Client: The target is an ester cyclase from Neoroseomonas eburnea: MARIRAAFPDWREEIEEVVFEADRIVVRYVSTGTQDGPFLDRPPSGAKVRVDGISIFRIADGRIAEQWCLIDDLAFFQQIRQGAG

The starting antibody Fv, numbered sequentially along each chain, is: VH: DVQLQESGPSLVKPSQTLSLTCSVTGDSIELGIWSWIRKFPGNRLEYMGFVIGENLVYYNPSLKSRISITRDTSKNQYYLDLNSVTTEDTATYYCANLPLGYWGQGTLVTVSA VL: DIVLTQSPATLSVTPGNSVSLSCRASQSVSNYLHWYQQKSHESPRLLIKYASTLQSGIPSRFSGSGSGTDFTLSINSVETEDFGMYFCQQTGGSNMTFGGGTKLEIK

Predicted complex (target, then binder):
């Protein structure tokens, strides 16, 4: 989202595993970034984060028709709080 | 109907970065799966990677240290950067939305001193 | 990586005759096997998706069969516009791969 890139200008997301099944694409990915701006009422911390996520895409007519995702928000929040690099 | 068009240099020197643009018309790139594929001399095809959703990127492991795929939704374009090229990277490069079966026309990139 | 082996490498045929092209996978890809045609100086064109589903706009003389590791593209009554390269592609593994291609040429 635009909000996360404002706080983490180097935010990137890279797929580690992909599974194709019927009209679904399931991806496990890793998001990384450095908190150089304020985020969720927290001042810039310089924390370097590495957060796992899973997304399931349903494809219809060659397009994303639905998306579900789960991101490890607890790990994300803990890394920001601890300043872990 | 969706149309894709590759653009970029046709000649790149070894050790430089090969940079290509895919311009997409007829649909928003936010909703698709946008790939780069290359065809070597001798007709071998290699799937290089794709971008999906909010800039989630998949890279062929053989290229992972050298490849970057990015997008710019305001221009409805996505990009390939391949670093540290050698003559073995000489190929015709295609952008594609494979689920829809749409491919660009392809652009030959020659890597030569 | 899943290796796709296409045979024969070259197939010569007189227009009007029928042909079959083989694609074999090094491990099962279920039905996640797709066929493309590429004519000289053109981009690839999707013919068959998911082993046997004909892509919209593709003539019915094309058909696909197989699952698991052995797949066949059949062309009934080859026409002159059918000459060119044919590739299979799998999406059943973690890395998508292509076969080496079969060249269909006039006899």
């Amino acid at each position: 989202m635009a909000r996360i890139r404002a706080a983490f200008p180097d935010w990137r997301e890279e797929i580690e595993e992909v599974v194709f099944e019927a009209d679904r694409i399931v991806v496990r990915y890793v998001s990384t970034g450095t908190q150089d701006g304020p985020f969720l009422d927290r001042p810039p911390s310089g924390a370097k984060v590495r957060v796992d996520g899973i997304s399931i895409f349903r494809i219809a007519d060659g397009r994303i028709a639905e998306q579900w995702c789960l991101i490890d928000d607890l790990a994300f929040f803990q890394q920001i709080r601890q300043g872990a690099g | 109907d969706v149309q894709l068009q590759e653009s970029g240099p046709s000649l790149v020197k070894p050790s430089q970065t090969l940079s290509l643009t895919c311009s997409v018309t007829g649909d928003s790139i936010e909703l698709g799966i946008w790939s780069w594929i290359r065809k070597f001399p001798g007709n071998r095809l290699e799937y290089m990677g794709f971008v999906i959703g909010e800039n989630l990127v998949y890279y062929n492991p053989s290229l992972k240290s050298r490849i970057s795929i990015t997008r710019d939704t305001s221009k409805n374009q996505y990009y390939l950067d391949l670093n540290s090229v050698t003559t073995e990277d000489t190929a015709t490069y295609y952008c594609a939305n494979l689920p829809l079966g749409y491919w660009g026309q392809g652009t030959l990139v020659t890597v030569s001193a | 990586d899943i290796v796709l082996t296409q045979s024969p490498a070259t197939l010569s045929v007189t227009p009007g005759n029928s042909v079959s092209l083989s694609c074999r996978a090094s491990q099962s890809v279920s039905n996640y096997l797709h066929w493309y045609q590429q004519k000289s100086h053109e981009s690839p064109r999707l013919l068959i998706k998911y082993a046997s589903t004909l892509q919209s706009g593709i003539p019915s003389r094309f058909s696909g069969s197989g699952s698991g590791t052995d797949f066949t593209l059949s062309i009934n009554s080859v026409e002159t516009e059918d000459f060119g390269m044919y590739f299979c592609q799998q999406t059943g593994g973690s890395n998508m791969t292509f076969g080496g291609g079969t060249k269909l040429e006039i006899k």

Consultant: Every structure and outcome here is a computational prediction, with no assay behind it.

Client: For the first trial, can I order heavy-chain V57->M/P99->S without worrying about losing binding?

Consultant: No, predicted binding drops. Heavy-chain V57 lies against target E14 and forms backbone hydrogen bonds with target E13 and I15. Methionine keeps only the I15 bond, perhaps because it lacks valine's preference for a strand shape. Serine at 99 stays as peripheral as proline, though its effect can't be separated out.

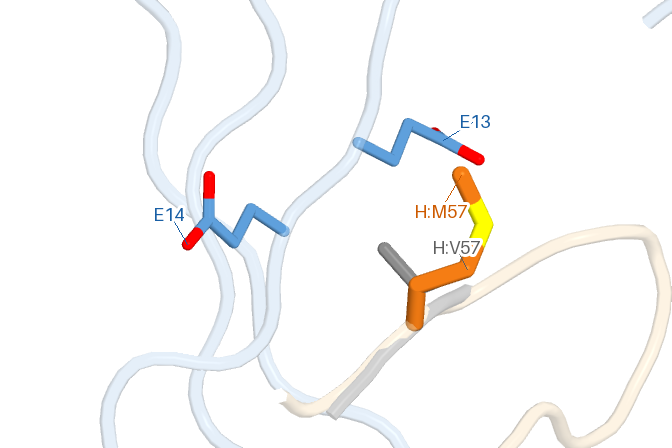
Heavy-chain V57->M near target E13 and E14, with the old side chain gray, the new one orange and target residues blue. Only one of the repeated predictions is pictured each time, with dashes for its possible hydrogen bonds; the text goes by what most predictions agree on, which may be fewer bonds.

Client: With heavy-chain P99->M alone, would the complex be more or less stable?

Consultant: More stable, by prediction. Proline in CDR-H3 only grazes target I59 and G62, whereas methionine settles against I59. A longer, flexible nonpolar side chain probably fills space that proline cannot reach. This becomes the baseline.

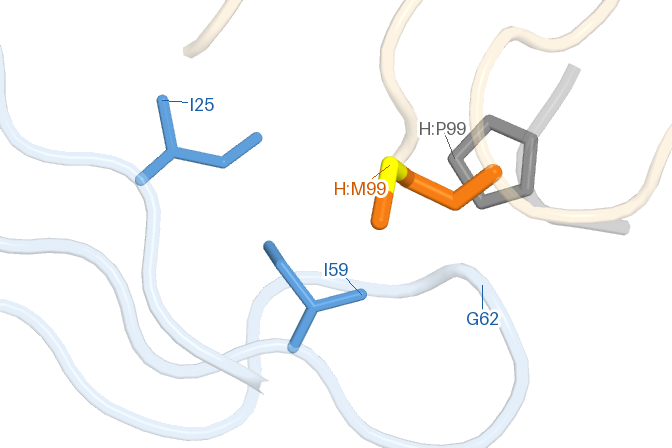
Heavy-chain P99->M with target I25, I59 and G62.

Client: Up, down, or flat: binding after heavy-chain L31->R and light-chain Y32->K?

Consultant: Up, in the model. Light-chain Y32 touches target F20 and E21 and hydrogen-bonds to E21 and the A22 backbone. Lysine instead forms a salt bridge with E21 and bonds to the F20 backbone. Heavy-chain R31 keeps leucine's backbone bond with target I64 and adds another to that backbone. Either could help, and both enter the baseline.

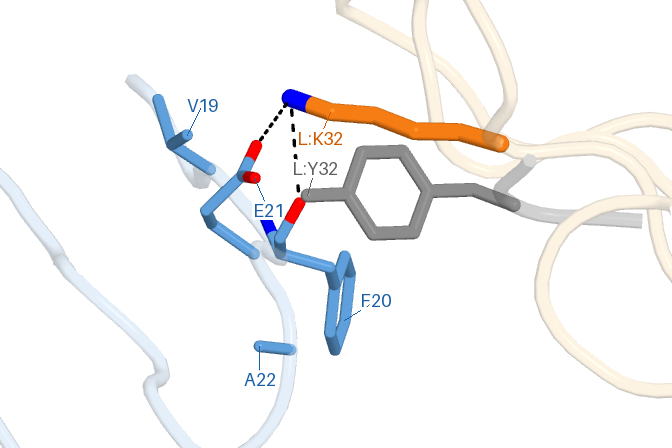
Light-chain Y32->K with target V19, F20, E21 and A22.

Client: Is heavy-chain D27->E/R31->K/L100->P with light-chain T91->R worse at binding than the baseline?

Consultant: No, it is predicted to be equivalent. Heavy-chain 27 loses its salt bridge with target R63, while K31 leans on R63 and keeps just the backbone bond with target I64. Heavy-chain P100 still meets target G62, and light-chain R91 still meets target F20. These positions look tolerant, unless the effects cancel.

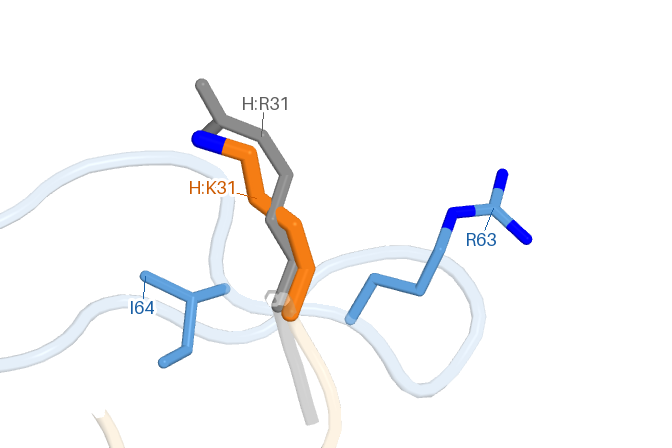
Heavy-chain R31->K with target R63 and I64.

Client: Is heavy-chain F50->M/V57->H going to bind the target worse?

Consultant: Yes, the prediction is worse. The ring of heavy-chain F50 rests on target I15 and V18, while methionine makes only glancing contact with target V18 and F20. Histidine keeps both of valine's backbone bonds but loses the contact with target E14. Both mutations loosen the fit of CDR-H2, so either may be responsible.

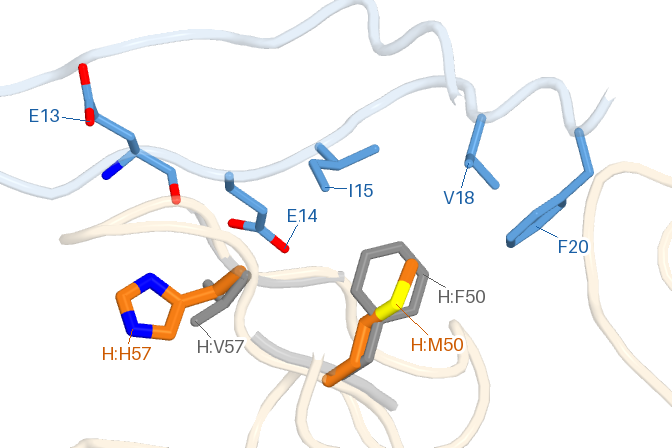
Heavy-chain V57->H and F50->M with target E13, E14, I15, V18 and F20.

Client: Can I order heavy-chain N55->R without losing binding?

Consultant: Yes, predicted binding holds steady. Asparagine hardly reaches target R5 and E13. Arginine lies along R5 and hydrogen-bonds to the backbone of target W11, but it puts two positive charges close together, which may offset the gain. The baseline keeps asparagine.

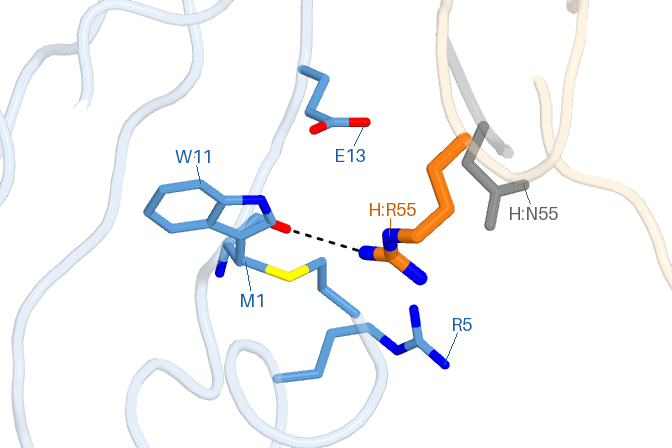
Heavy-chain N55->R with target M1, R5, W11 and E13.

Client: Would light-chain T91->S make the complex more or less stable?

Consultant: About equally stable, as modelled. Both residues touch target F20, so threonine's methyl group seems dispensable. Nearby, light-chain S94 gains a hydrogen bond to the backbone of target V18, without enough benefit to change the baseline.

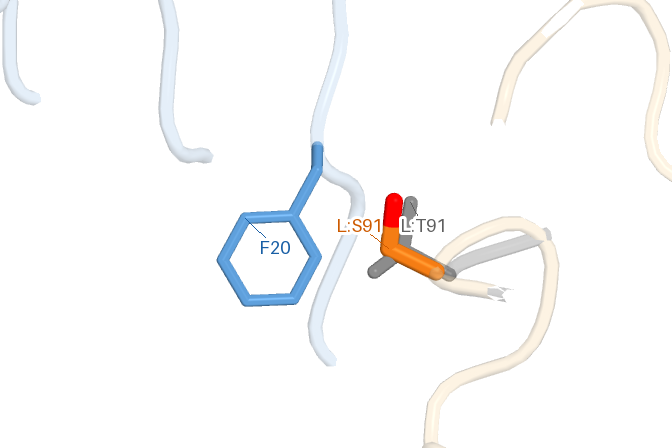
Light-chain T91->S with target F20.

Client: Up, down, or flat after reverting with heavy-chain R31->L?

Consultant: Flat, by prediction. Arginine's extra hydrogen bond to target I64 goes, but the backbone-to-backbone bond remains, since it needs no particular side chain. That suggests the earlier paired gain comes mainly from light-chain K32. The baseline retains R31.

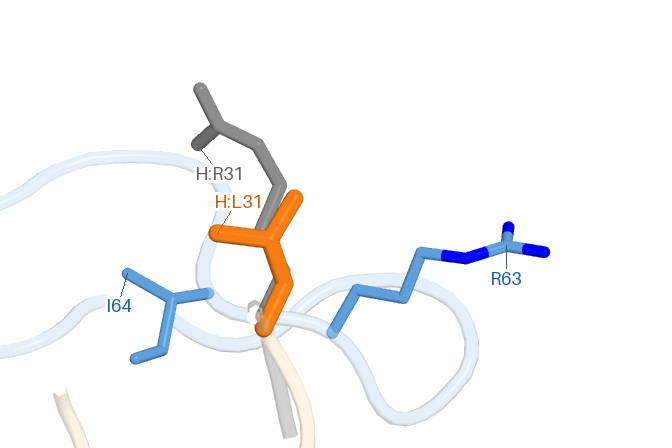
Heavy-chain R31->L with target R63 and I64.

Client: Is heavy-chain D27->E/R31->S/L100->A with light-chain Y50->R worse than the baseline?

Consultant: No, it computes as equivalent. Heavy-chain E27 touches target R63 without the salt bridge, S31 preserves the backbone bond with target I64, and A100 draws back from target G62. Light-chain R50 still touches target A22 but gives up tyrosine's hydrogen bond there and its contact with target E21. New contacts, including a bond from heavy-chain N97 to the G62 backbone, may compensate.

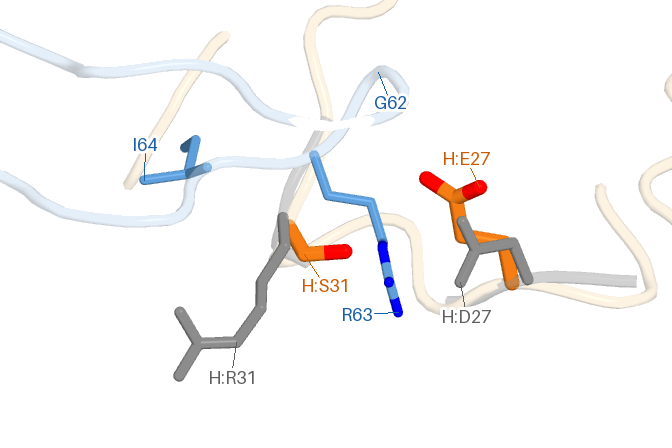
Heavy-chain R31->S and D27->E with target G62, R63 and I64.

Client: Will heavy-chain N55->G with light-chain K32->Y bind worse?

Consultant: Yes, far worse in the prediction. Tyrosine still hydrogen-bonds to target E21, but lysine's salt bridge and its bond to the target F20 backbone disappear. Heavy-chain 55 has little contact before or after. This fits a need for positive charge beside E21, although glycine could also unsettle CDR-H2.

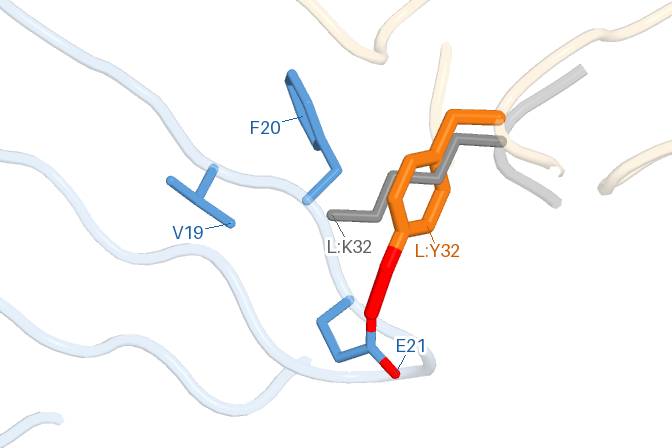
Light-chain K32->Y with target V19, F20 and E21.

Client: Can I order heavy-chain L56->T/Y58->R and keep binding?

Consultant: Yes, binding is expected to hold. Threonine loses leucine's contact with target F57 but still meets target E13, I15 and Y29, and adds a hydrogen bond to E13. Arginine gives up tyrosine's contact with target V18, stays against I15 and bonds to its backbone. Polar bonds seem to make up for the lost nonpolar contact, and the baseline stands.

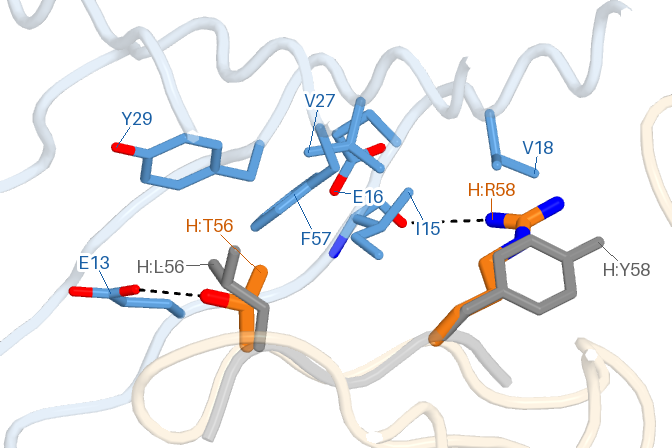
Heavy-chain L56->T and Y58->R with target E13, I15, E16, V18, V27, Y29 and F57.

Client: With heavy-chain G53->E/V57->L, is the complex more or less stable?

Consultant: Less stable, as computed. Glycine only skims target F57 and I64, while glutamate reaches F57 and hydrogen-bonds to target Q67, possibly at the cost of placing a charge beside nonpolar surface. Leucine keeps valine's backbone bonds but loses target E14. Every valine replacement so far loses that contact and fares worse, though always alongside another mutation.

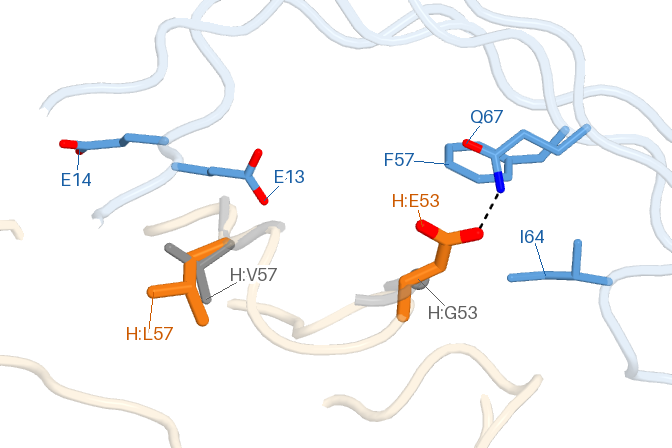
Heavy-chain V57->L and G53->E with target E13, E14, F57, I64 and Q67.

Client: Up, down, or flat for heavy-chain F50->I/L100->S?

Consultant: Predicted binding is down, by a lot. Isoleucine loses phenylalanine's hold on target I15 and V18, and heavy-chain V57 loses its E13 bond and E14 contact on the target as well. Serine retreats from target G62, but so does alanine in a trial that comes out level. The missing ring is therefore the likelier cause.

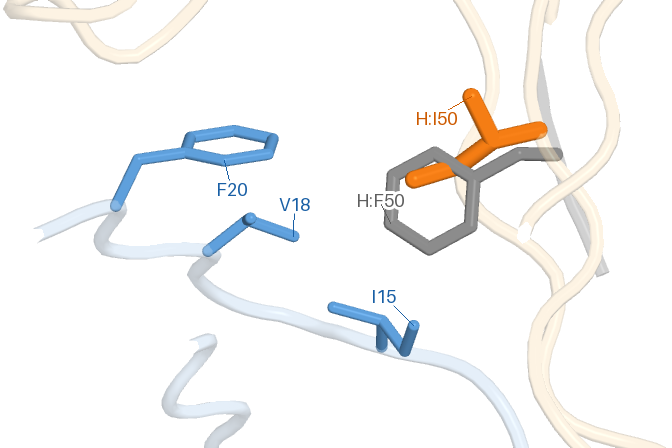
Heavy-chain F50->I with target I15, V18 and F20.

Client: Is light-chain Y50->D worse at binding than the baseline?

Consultant: No, it is modelled as equivalent. Tyrosine lies against target E21 and A22 and bonds to the A22 backbone, whereas aspartate makes no lasting contact. Heavy-chain K64 also loses its salt bridge with target E14. Apparently these contacts contribute little here, and the baseline is unchanged.

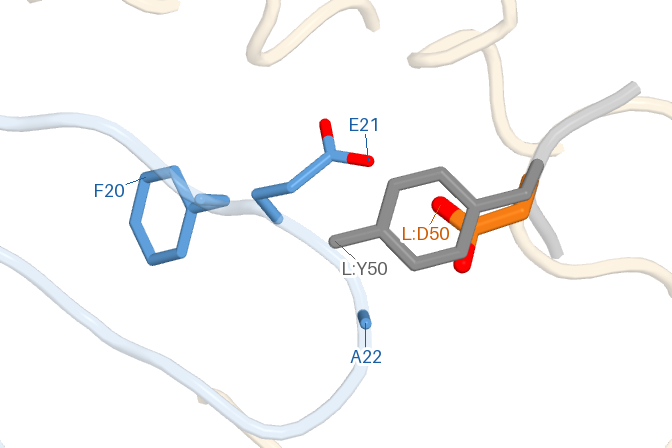
Light-chain Y50->D with target F20, E21 and A22.

Client: Is heavy-chain N55->R with light-chain Y50->W/T91->S/G93->Y going to bind worse?

Consultant: No, better, according to the model. Light-chain W50 trades tyrosine's contacts with target E21 and A22 for target F20, which heavy-chain F50 now reaches too. Heavy-chain R55 again lies along target R5, light-chain S91 stays on F20, and light-chain S94 bonds to the target V18 backbone. Light-chain Y93, like glycine, makes no stable contact. R55 and S91 are each neutral alone, so enclosing F20 in aromatic rings is a plausible explanation, but nothing isolates the tryptophan. All four mutations join the baseline.

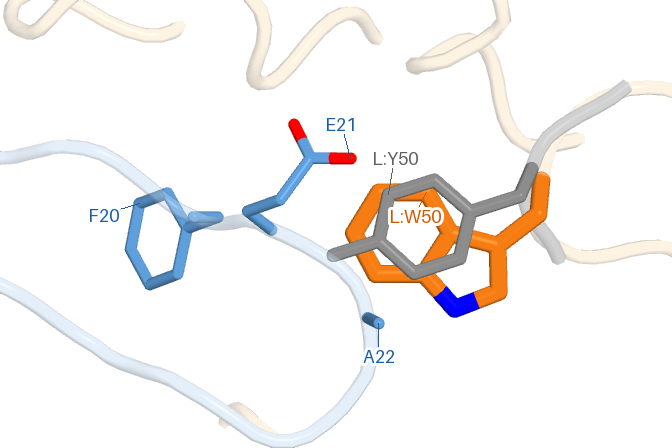
Light-chain Y50->W with target F20, E21 and A22.

Client: Can I order heavy-chain Y59->D with light-chain S94->H without losing binding?

Consultant: No, binding is predicted to drop. Heavy-chain Y59 rests against target E14, and aspartate puts a negative charge next to that glutamate. Histidine touches target E17 and V18 but loses serine's bond to the V18 backbone. Heavy-chain V57 also loses its E13 bond and E14 contact. Repulsion may be prying CDR-H2 away, though either mutation could contribute.

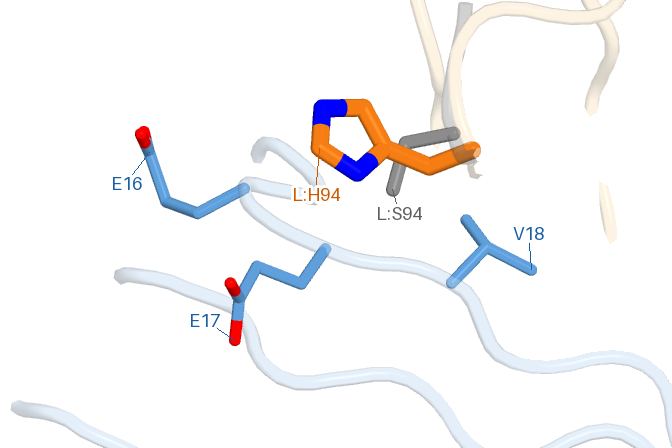
Light-chain S94->H with target E16, E17 and V18.

Client: Which design is best overall?

Consultant: The one carrying heavy-chain L31->R/N55->R/P99->M and light-chain Y32->K/Y50->W/T91->S/G93->Y. It is predicted to bind far better than the start, with a confidently modelled interface.

Its sequence is: VH: DVQLQESGPSLVKPSQTLSLTCSVTGDSIERGIWSWIRKFPGNRLEYMGFVIGERLVYYNPSLKSRISITRDTSKNQYYLDLNSVTTEDTATYYCANLMLGYWGQGTLVTVSA VL: DIVLTQSPATLSVTPGNSVSLSCRASQSVSNKLHWYQQKSHESPRLLIKWASTLQSGIPSRFSGSGSGTDFTLSINSVETEDFGMYFCQQSGYSNMTFGGGTKLEIK

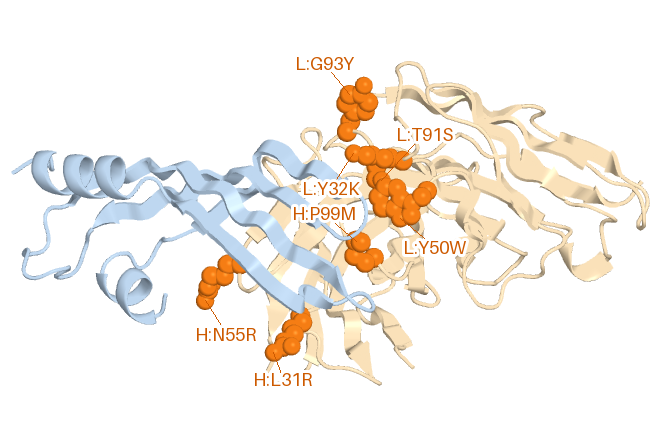
The whole final complex, with the target pale blue, the binder pale orange and side chains that differ from the start as orange spheres.

Client: What does this target want from a binder?

Consultant: The predictions favor covering its nonpolar strand residues. Heavy-chain M99, the one mutation that helps on its own, ends up against target F20, I25 and I59, so keep a long hydrophobic side chain there. They also favor aromatic heavy-chain F50 over target I15, V18 and F20 and, less certainly, light-chain W50 against F20.

Along the target's E13 to I15 stretch, they favor heavy-chain V57 for backbone pairing, with Y59 beside target E14. Opposite target E21, they favor a positive charge, supplied by light-chain K32. Heavy-chain 31 seems to contribute mainly through its backbone, and heavy-chain 27 and 100 and light-chain 91 tolerate some variation.

Avoid losing the ring at heavy-chain 50, putting larger residues at heavy-chain 57, removing the light-chain 32 lysine, or placing an acid near target E14. Each of those cautions is inferred from mutations made in pairs.